Q: Two sequences are on the table, a target and a small binder to be improved.
Target, a matrixin from Catellatospora, possibly one domain of it: MALPAFSVKPYDYNSLWQVPMDRALSAWNVTPTPVWITKSSSAKSIIVAQQYPGKTWFGLYTPHGSKPDRYFDIKLNSLEISKATTNFDKFVQYNLVHELGHALSLIDNPVTSQVSIMKYGVDFNLYYVPQQYDINDVNNYYN
Starting binder, 81 residues: MTKTVILKNKSFNYLNDLIDYLTSSSKVKANDDGEDIEFDSSDIEILEVVSFYDGPSYILLKYKGEKYRLSEDDGFRKEEN
Where on the target does the binder sit?

A: Across a groove lined by target strand residues Phe58 to Pro63, helix residues including Phe91, Tyr94, His98, Glu99 and His102, and loops around Ser105 to Thr112 and Tyr120 to Phe124. Matrixins are zinc-dependent proteases, and His98, Glu99 and His102 belong to their signature metal-binding motif. The binder lays its helix 1, strand 4 and several loops over this surface. Structures and verdicts alike are computed: each call on binding is a forecast from a modelled interface, not a measurement, and whether any design really binds is unknown.

Q: Start with Asn16Asp/Phe52Leu. Asn16 is on the binder's helix 1, by the target's Ser105 and Tyr141; Phe52, in a loop, packs against the target's Trp57. What happens?

A: A predicted gain, so both swaps enter the working design. Asn16 hydrogen-bonds to Tyr141 and to the backbone of Met1. Asp16 keeps the Met1 bond and adds a salt bridge to Arg70, a likely benefit since the charges are opposite. Leu52 touches Trp57 only lightly. The two swaps come together, so neither can claim the credit.

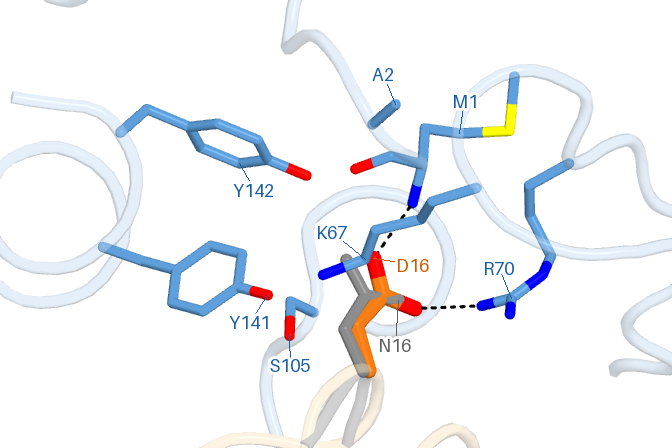
Asn16Asp on the binder, old side chain gray and new one orange, with target residues including Lys67, Arg70, Ser105 and Tyr141 in blue. Each close-up shows one of several predicted models, with close polar atoms joined by dashes; a bond that most other predictions lack is treated as absent in the text.

Q: Now Tyr14Leu/Leu47Asp/Val49Thr/Asp54Ile. Tyr14 hydrogen-bonds to the target's Asp137, and Leu47 and Val49 on strand 4 pair with the target strand at Thr62 and Tyr61. Asp54 makes only slight loop contact.

A: This mutant is expected to hurt badly, and the working design stands. The model no longer places any of the four new residues with confidence, so there are no new contacts to read. One plain cost is that leucine at 14 cannot make tyrosine's side-chain hydrogen bond, but that alone need not explain so large a drop.

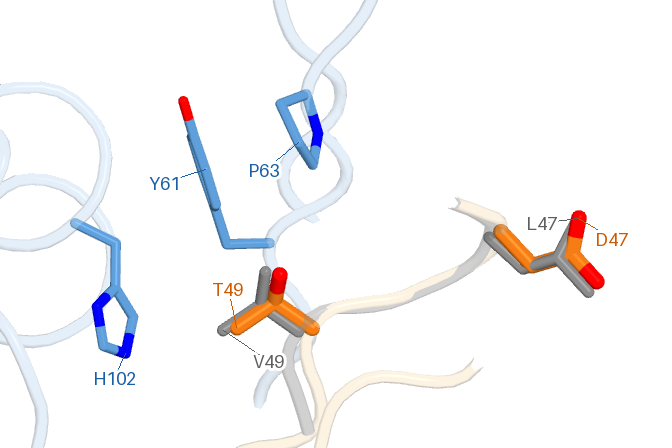
Val49Thr and Leu47Asp on the binder's strand 4, with target residues Tyr61, Pro63 and His102.

Q: What about Ala30Leu/Ser51Asp? Ala30 is on strand 2, without steady target contact; Ser51, on strand 4, hydrogen-bonds to the target's His102 and Asp108.

A: A large predicted loss; neither swap is kept. Asp51 bonds to His98 and His102 and pairs with the target strand at Phe58 and Gly59, yet it also brings a negative charge close to Glu99 and Asp108. That repulsion may cost something. Leu30 still has no steady contact, so the interface doesn't show what it contributes.

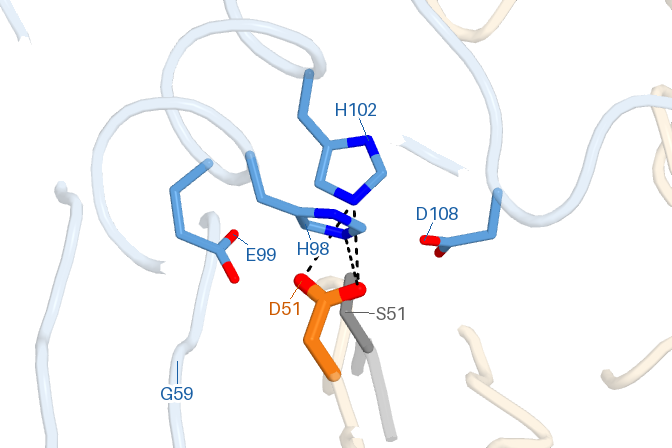
Ser51Asp on the binder, with target residues Gly59, His98, Glu99, His102 and Asp108.

Q: And Ser51Asp with a different partner, Phe76Val? Phe76 is a loop residue packed on the target's Ile107.

A: Predicted loss again, though a smaller one, and the working design is unchanged. Asp51 reaches both histidines but sits near Glu99 and Asp108, while Val76 still packs on Ile107. The binder's own Glu72 now also lies close to Asp108, so crowding of negative charge is a reasonable suspect.

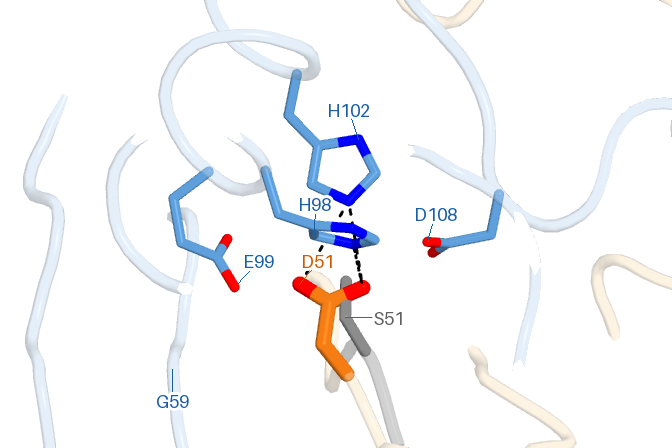
Ser51Asp on the binder, seen in the Phe76Val pairing, with target residues His98, Glu99, His102 and Asp108.

Q: Try Ser51Asp/Lys67Glu, then. Lys67 is on the binder's strand 6, with no steady target contact.

A: This one is expected to hurt as well, so Ser51 and Lys67 stay. Asp51 gains the histidine bonds and the same acidic neighbours, and Glu72 is again close to Asp108. Glu67 touches nothing steadily. The mutant adds negative charge to a binder already facing acidic residues, which may count against it.

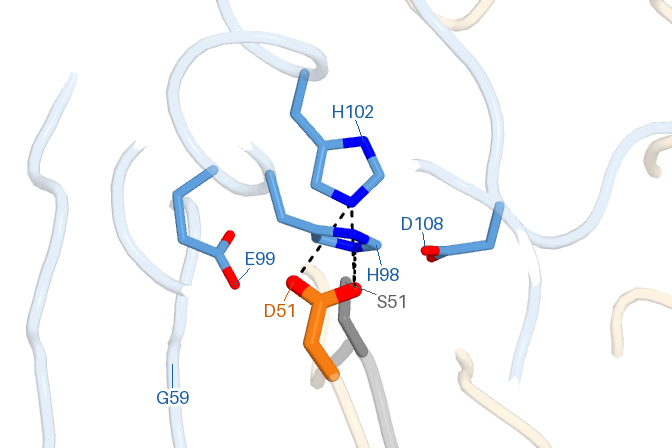
Ser51Asp on the binder, seen in the Lys67Glu pairing, with target residues Gly59, His98, Glu99, His102 and Asp108.

Q: Next, Glu48Ala/Phe76Val. Glu48 is on strand 4, lying against the target's Leu60; Phe76 is the loop residue on Ile107.

A: A predicted gain, and both swaps join Asp16 and Leu52 in the working design. Ala48 still packs on Leu60, and Val76 keeps only a light touch on Ile107. A small nonpolar residue probably suits Leu60 better than a charged one, though the pair isn't separated.

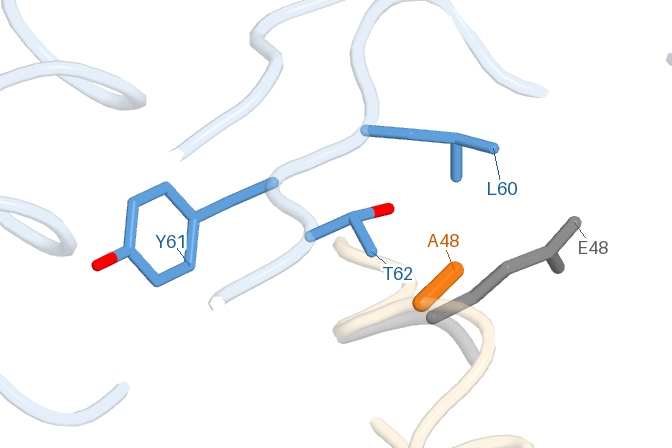
Glu48Ala on the binder's strand 4, with target residues Leu60, Tyr61 and Thr62.

Q: Consider Ser51Asp/Asp54Ile/Gly55Lys/Glu72Leu. Residues 54 and 55 brush the target's Tyr120 from a loop, and Glu72 lies lightly against Ile107 and Asp108.

A: It is a predicted gain, and all four swaps are carried forward. Asp51 bonds to His98 and His102 and pairs with Phe58 and Gly59, still near Glu99 and Asp108. Ile54 and Lys55 touch much what their predecessors did. Leu72 packs on Asp108 without a charge, which may ease the crowding and make Asp51 more tolerable. That is an inference, since the four swaps arrive together.

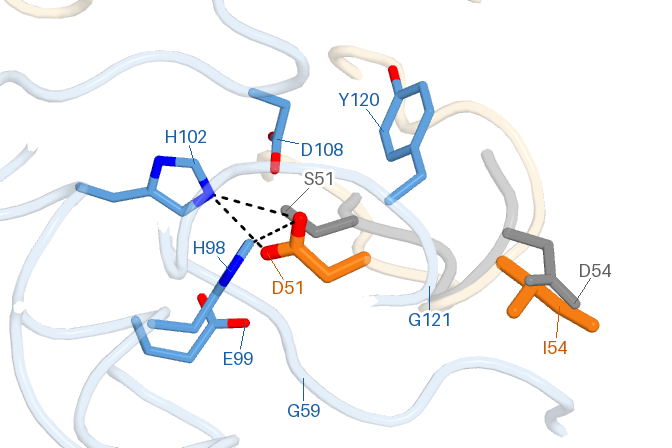
Ser51Asp and Asp54Ile on the binder, with target residues including His98, Glu99, His102, Asp108 and Tyr120.

Q: How does Leu15Thr/Tyr53Leu fare? Leu15 on helix 1 packs on the target's Tyr61, His102 and Ser105. Tyr53 sits in a pocket of Phe58, Phe91, Tyr94, Gly121, Val122 and Phe124.

A: A predicted loss, so Leu15 and Tyr53 remain. Thr15 trades its packing for hydrogen bonds to His102 and the backbone of Leu106. Leu53 keeps Phe58, Phe91 and Tyr94 but loses Val122 and Phe124, along with the side-chain bond to Val122's backbone. Leucine has neither tyrosine's ring nor its hydroxyl, a likely part of the cost.

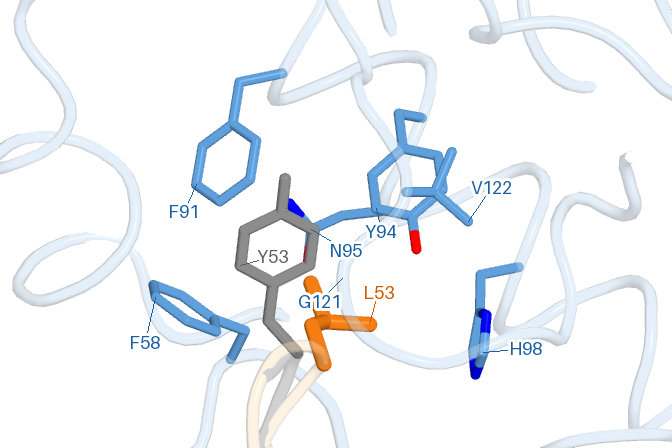
Tyr53Leu on the binder, with target residues including Phe58, Phe91, Tyr94, His98 and Val122.

Q: Does Asp51Thr/Glu79Tyr change anything? Glu79 is a loop residue just touching the target's Val111.

A: Essentially no predicted change, and the working design keeps Asp51 and Glu79. Thr51 holds the strand pairing and bonds to Glu99, but gives up both histidines. It also sheds the charge near Glu99 and Asp108, so gain and cost may cancel. Tyr79 packs more firmly on Val111.

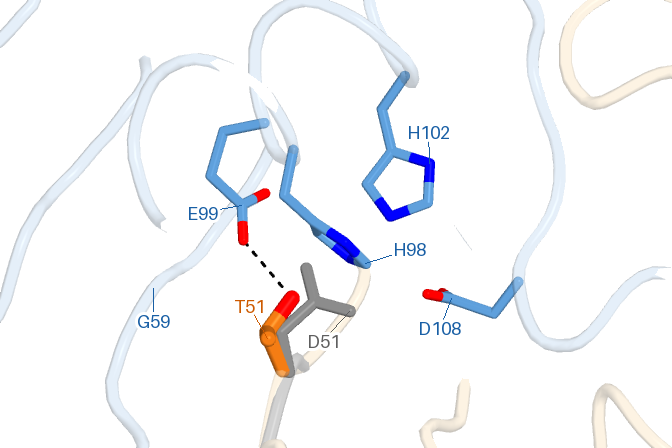
Asp51Thr on the binder, with target residues Gly59, His98, Glu99, His102 and Asp108.

Q: Then Leu15Gly/Asp16Ile/Asp51Ser/Pro56Leu. Asp16 bridges to the target's Lys67 and Arg70, and Pro56 packs on its Tyr120.

A: Here the forecast is a large loss, and none of it is kept. Gly15 loses all of Leu15's packing and its backbone bonds to Ser105. Ile16 has no charge to offer Lys67 and Arg70, Ser51 no longer reaches the histidines, and Leu56 has no steady contact. Losing both packing and charge pairing on helix 1 is the likeliest trouble, but four swaps can't be untangled.

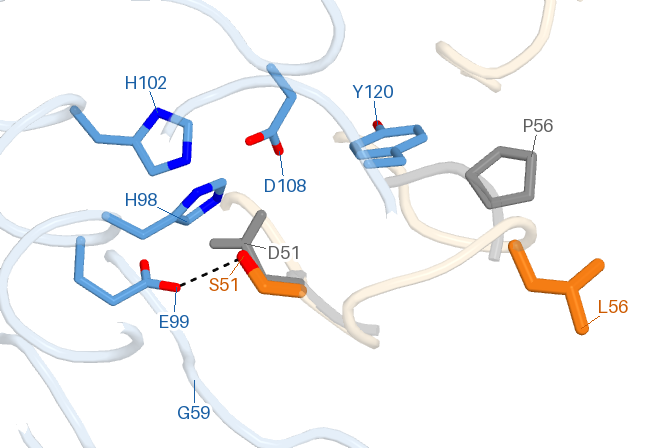
Asp51Ser and Pro56Leu on the binder, with target residues including His98, Glu99, His102 and Tyr120.

Q: What of Leu15Ser/Asp51Val/Leu52Phe/Pro56Tyr, which puts phenylalanine back at 52?

A: Another large predicted loss; the working design holds. Ser15 bonds to the backbones of Ser105 and Leu106 but no longer packs on Tyr61 or His102. Val51 packs on His98 only, without the strand pairing. Phe52 covers Thr56 and Trp57, and Tyr56 barely meets Tyr120. Valine cannot hydrogen-bond to the histidines through its side chain, one probable cost among several.

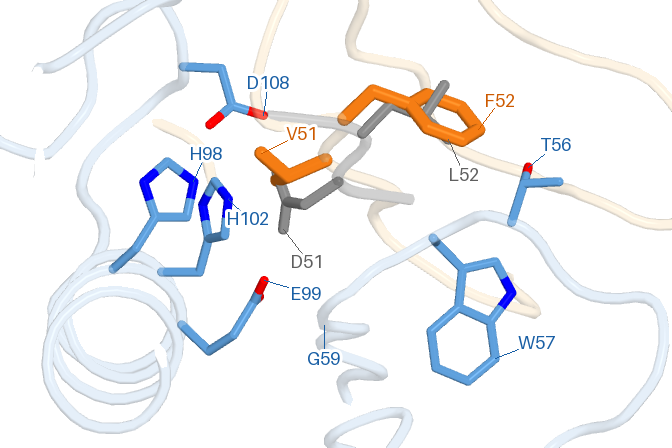
Asp51Val and Leu52Phe on the binder, with target residues including Thr56, Trp57, His98, Glu99 and His102.

Q: And Leu52Glu/Ser57Val? Ser57, in a loop, hydrogen-bonds to the target's Asp108.

A: Expected to hurt badly, so both originals stay. Glu52 still lies on Trp57 and bonds to Thr56, while Val57 keeps its backbone bond to Tyr120 but loses the side-chain bond to Asp108. A hydrophobic side chain cannot replace that bond. Pro56 also comes away from Tyr120.

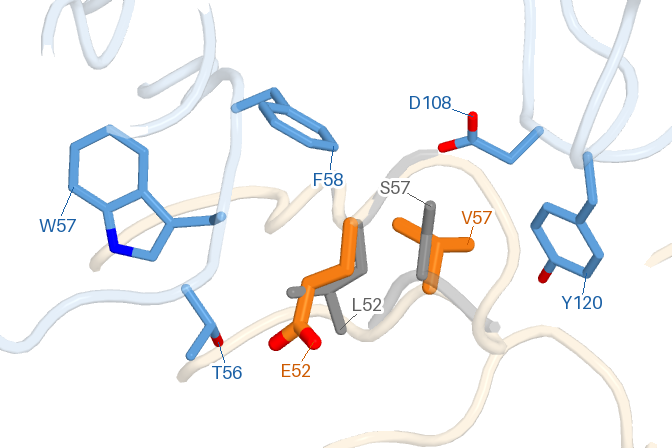
Ser57Val and Leu52Glu on the binder, with target residues including Thr56, Trp57, Asp108 and Tyr120.

Q: Leu18Lys/Glu80Lys adds positive charge. Leu18 grazes the target's Ile107 from helix 1; Glu80, near the chain's end, bonds to Thr112.

A: No real change is predicted, and neither swap is adopted. Lys80 leaves Thr112 and forms a salt bridge with Asp137, while Lys18 grazes Ile107 as before. The new charge pair may simply offset what is lost, including some backbone bonds to Ser105.

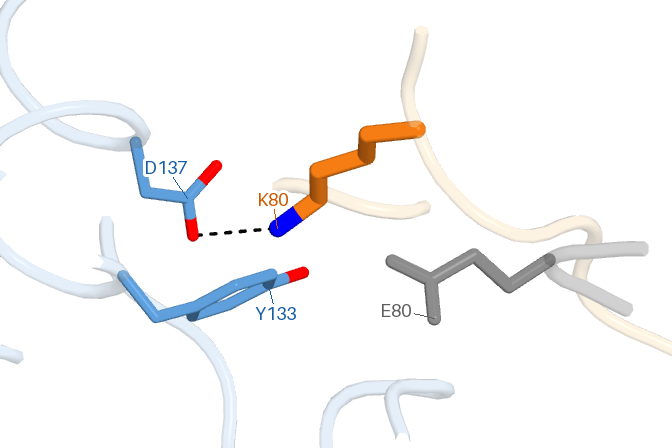
Glu80Lys on the binder, the old binder laid onto the new pose, with target residues Tyr133 and Asp137.

Q: Now Asp51Ala/Leu52Phe/Tyr53Glu/Glu80Arg.

A: A large predicted loss, leaving the working design as it is. Ala51 keeps the strand pairing but not the histidines. Phe52 packs on Thr56 and Trp57, and Arg80 finds no steady partner. Glu53 holds on to Phe58 alone within the pocket, where a negative charge among aromatic rings is a poor match and a likely contributor.

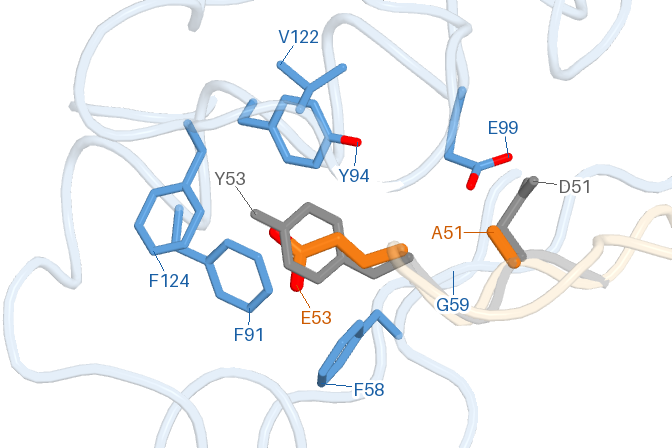
Tyr53Glu and Asp51Ala on the binder, with target residues including Phe58, Phe91, Tyr94, Glu99 and Phe124.

Q: Is Tyr53Gln/Ile54Leu any different? Glutamine is polar but uncharged.

A: It is still a predicted loss, and Tyr53 and Ile54 remain. Gln53 keeps the hydrogen bonds to Gly121 and Val122 and packs on Phe58 and Tyr94, but loses Phe91, Val122 and Phe124 as packing partners. Hydrogen bonding survives while aromatic packing shrinks, which probably matters. Leu54 changes little.

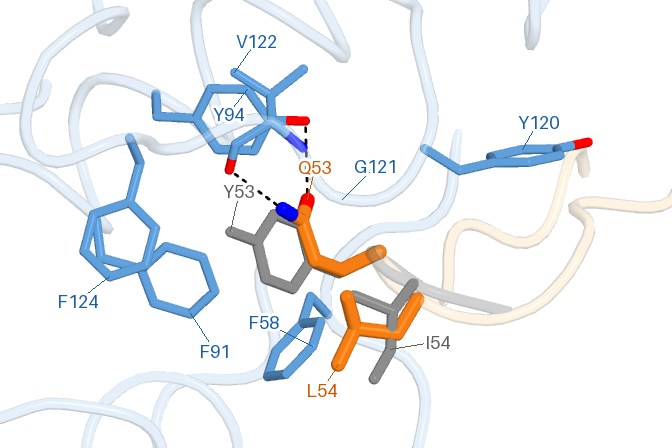
Tyr53Gln and Ile54Leu on the binder, with target residues including Phe58, Phe91, Tyr94, Val122 and Phe124.

Q: What about Leu47Asn/Leu72Ile?

A: The prediction barely moves, so the working design keeps both leucines. Asn47 retains the bond to Thr62, which comes from the binder's backbone and so need not depend on the side chain. Ile72 packs on Asp108 and also on Ile107, a similar greasy fit.

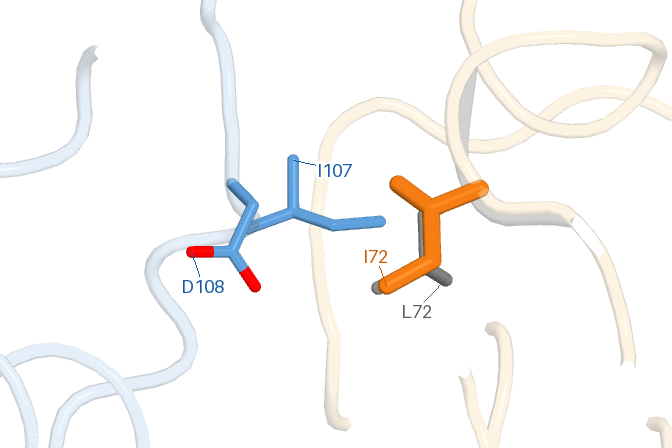
Leu72Ile on the binder, with target residues Ile107 and Asp108.

Q: And Val50Tyr/Asp51Met? Val50, on strand 4, packs on the target's Trp57 and Leu60.

A: A large predicted loss, and neither is kept. Tyr50 meets the same two residues. Met51 keeps the strand pairing and packs on Phe58, Gly59, Tyr94 and His98, but cannot replace aspartate's bonds to the histidines. Backbone bonds from Leu15 and Asp16 to Ser105 vanish too. The contacts don't say which swap does more harm.

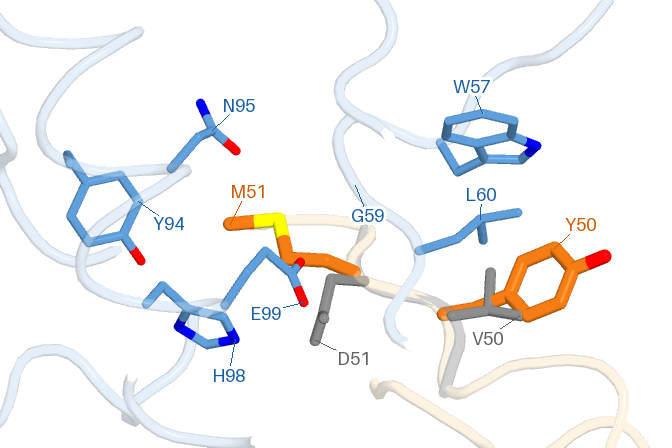
Asp51Met and Val50Tyr on the binder, with target residues including Trp57, Leu60, Tyr94, His98 and Glu99.

Q: Which design ends up best?

A: The working design with Asn16Asp, Glu48Ala, Ser51Asp, Phe52Leu, Asp54Ile, Gly55Lys, Glu72Leu and Phe76Val. Against the start it is a large predicted gain, with a confidently modelled interface.
Final binder: MTKTVILKNKSFNYLDDLIDYLTSSSKVKANDDGEDIEFDSSDIEILAVVDLYIKPSYILLKYKGEKYRLSLDDGVRKEEN

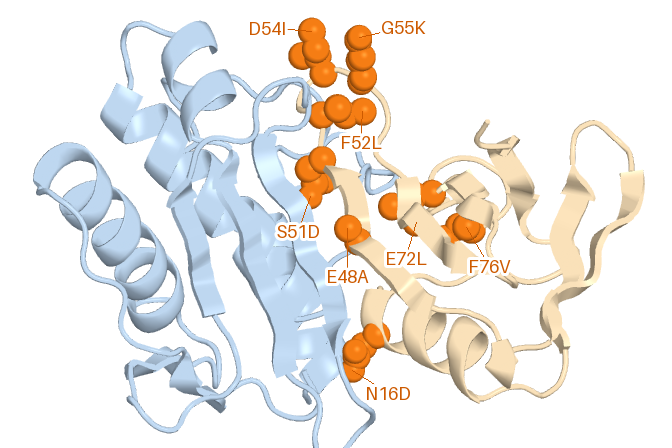
The whole final complex, target pale blue and binder pale orange, with the side chains that differ from the start as orange spheres.

Q: So what does this target want from a binder?

A: The predictions favor a tyrosine at 53, in the pocket of Phe58, Phe91, Tyr94, Val122 and Phe124. Leucine, glutamine and glutamate all lose there, each alongside other swaps. They favor leucine at 15, packed on Tyr61, His102 and Ser105; threonine, serine and glycine appear only in losing mutants. At 16 an acid suits Lys67 and Arg70.

Position 51 is subtler. Aspartate reaches His98 and His102 but sits near Glu99 and Asp108. It loses in three early mutants and gains only alongside Leu72 and two other swaps, while threonine looks about equal. It seems wise to limit other negative charge nearby. Alanine, serine, valine and methionine there appear only in large losses, always with partners.

Along strand 4, the modelled pairing with Tyr61 and Thr62 deserves protection, with small or nonpolar side chains at 48 and 50 over Leu60. A nonpolar residue at 52 fits Trp57, though leucine's edge over phenylalanine is never isolated. Serine at 57 keeps its bond to Asp108, and leucine or isoleucine serves at 72. What to avoid is charge in the aromatic pocket, lost packing at 15, and more acid facing Glu99 and Asp108.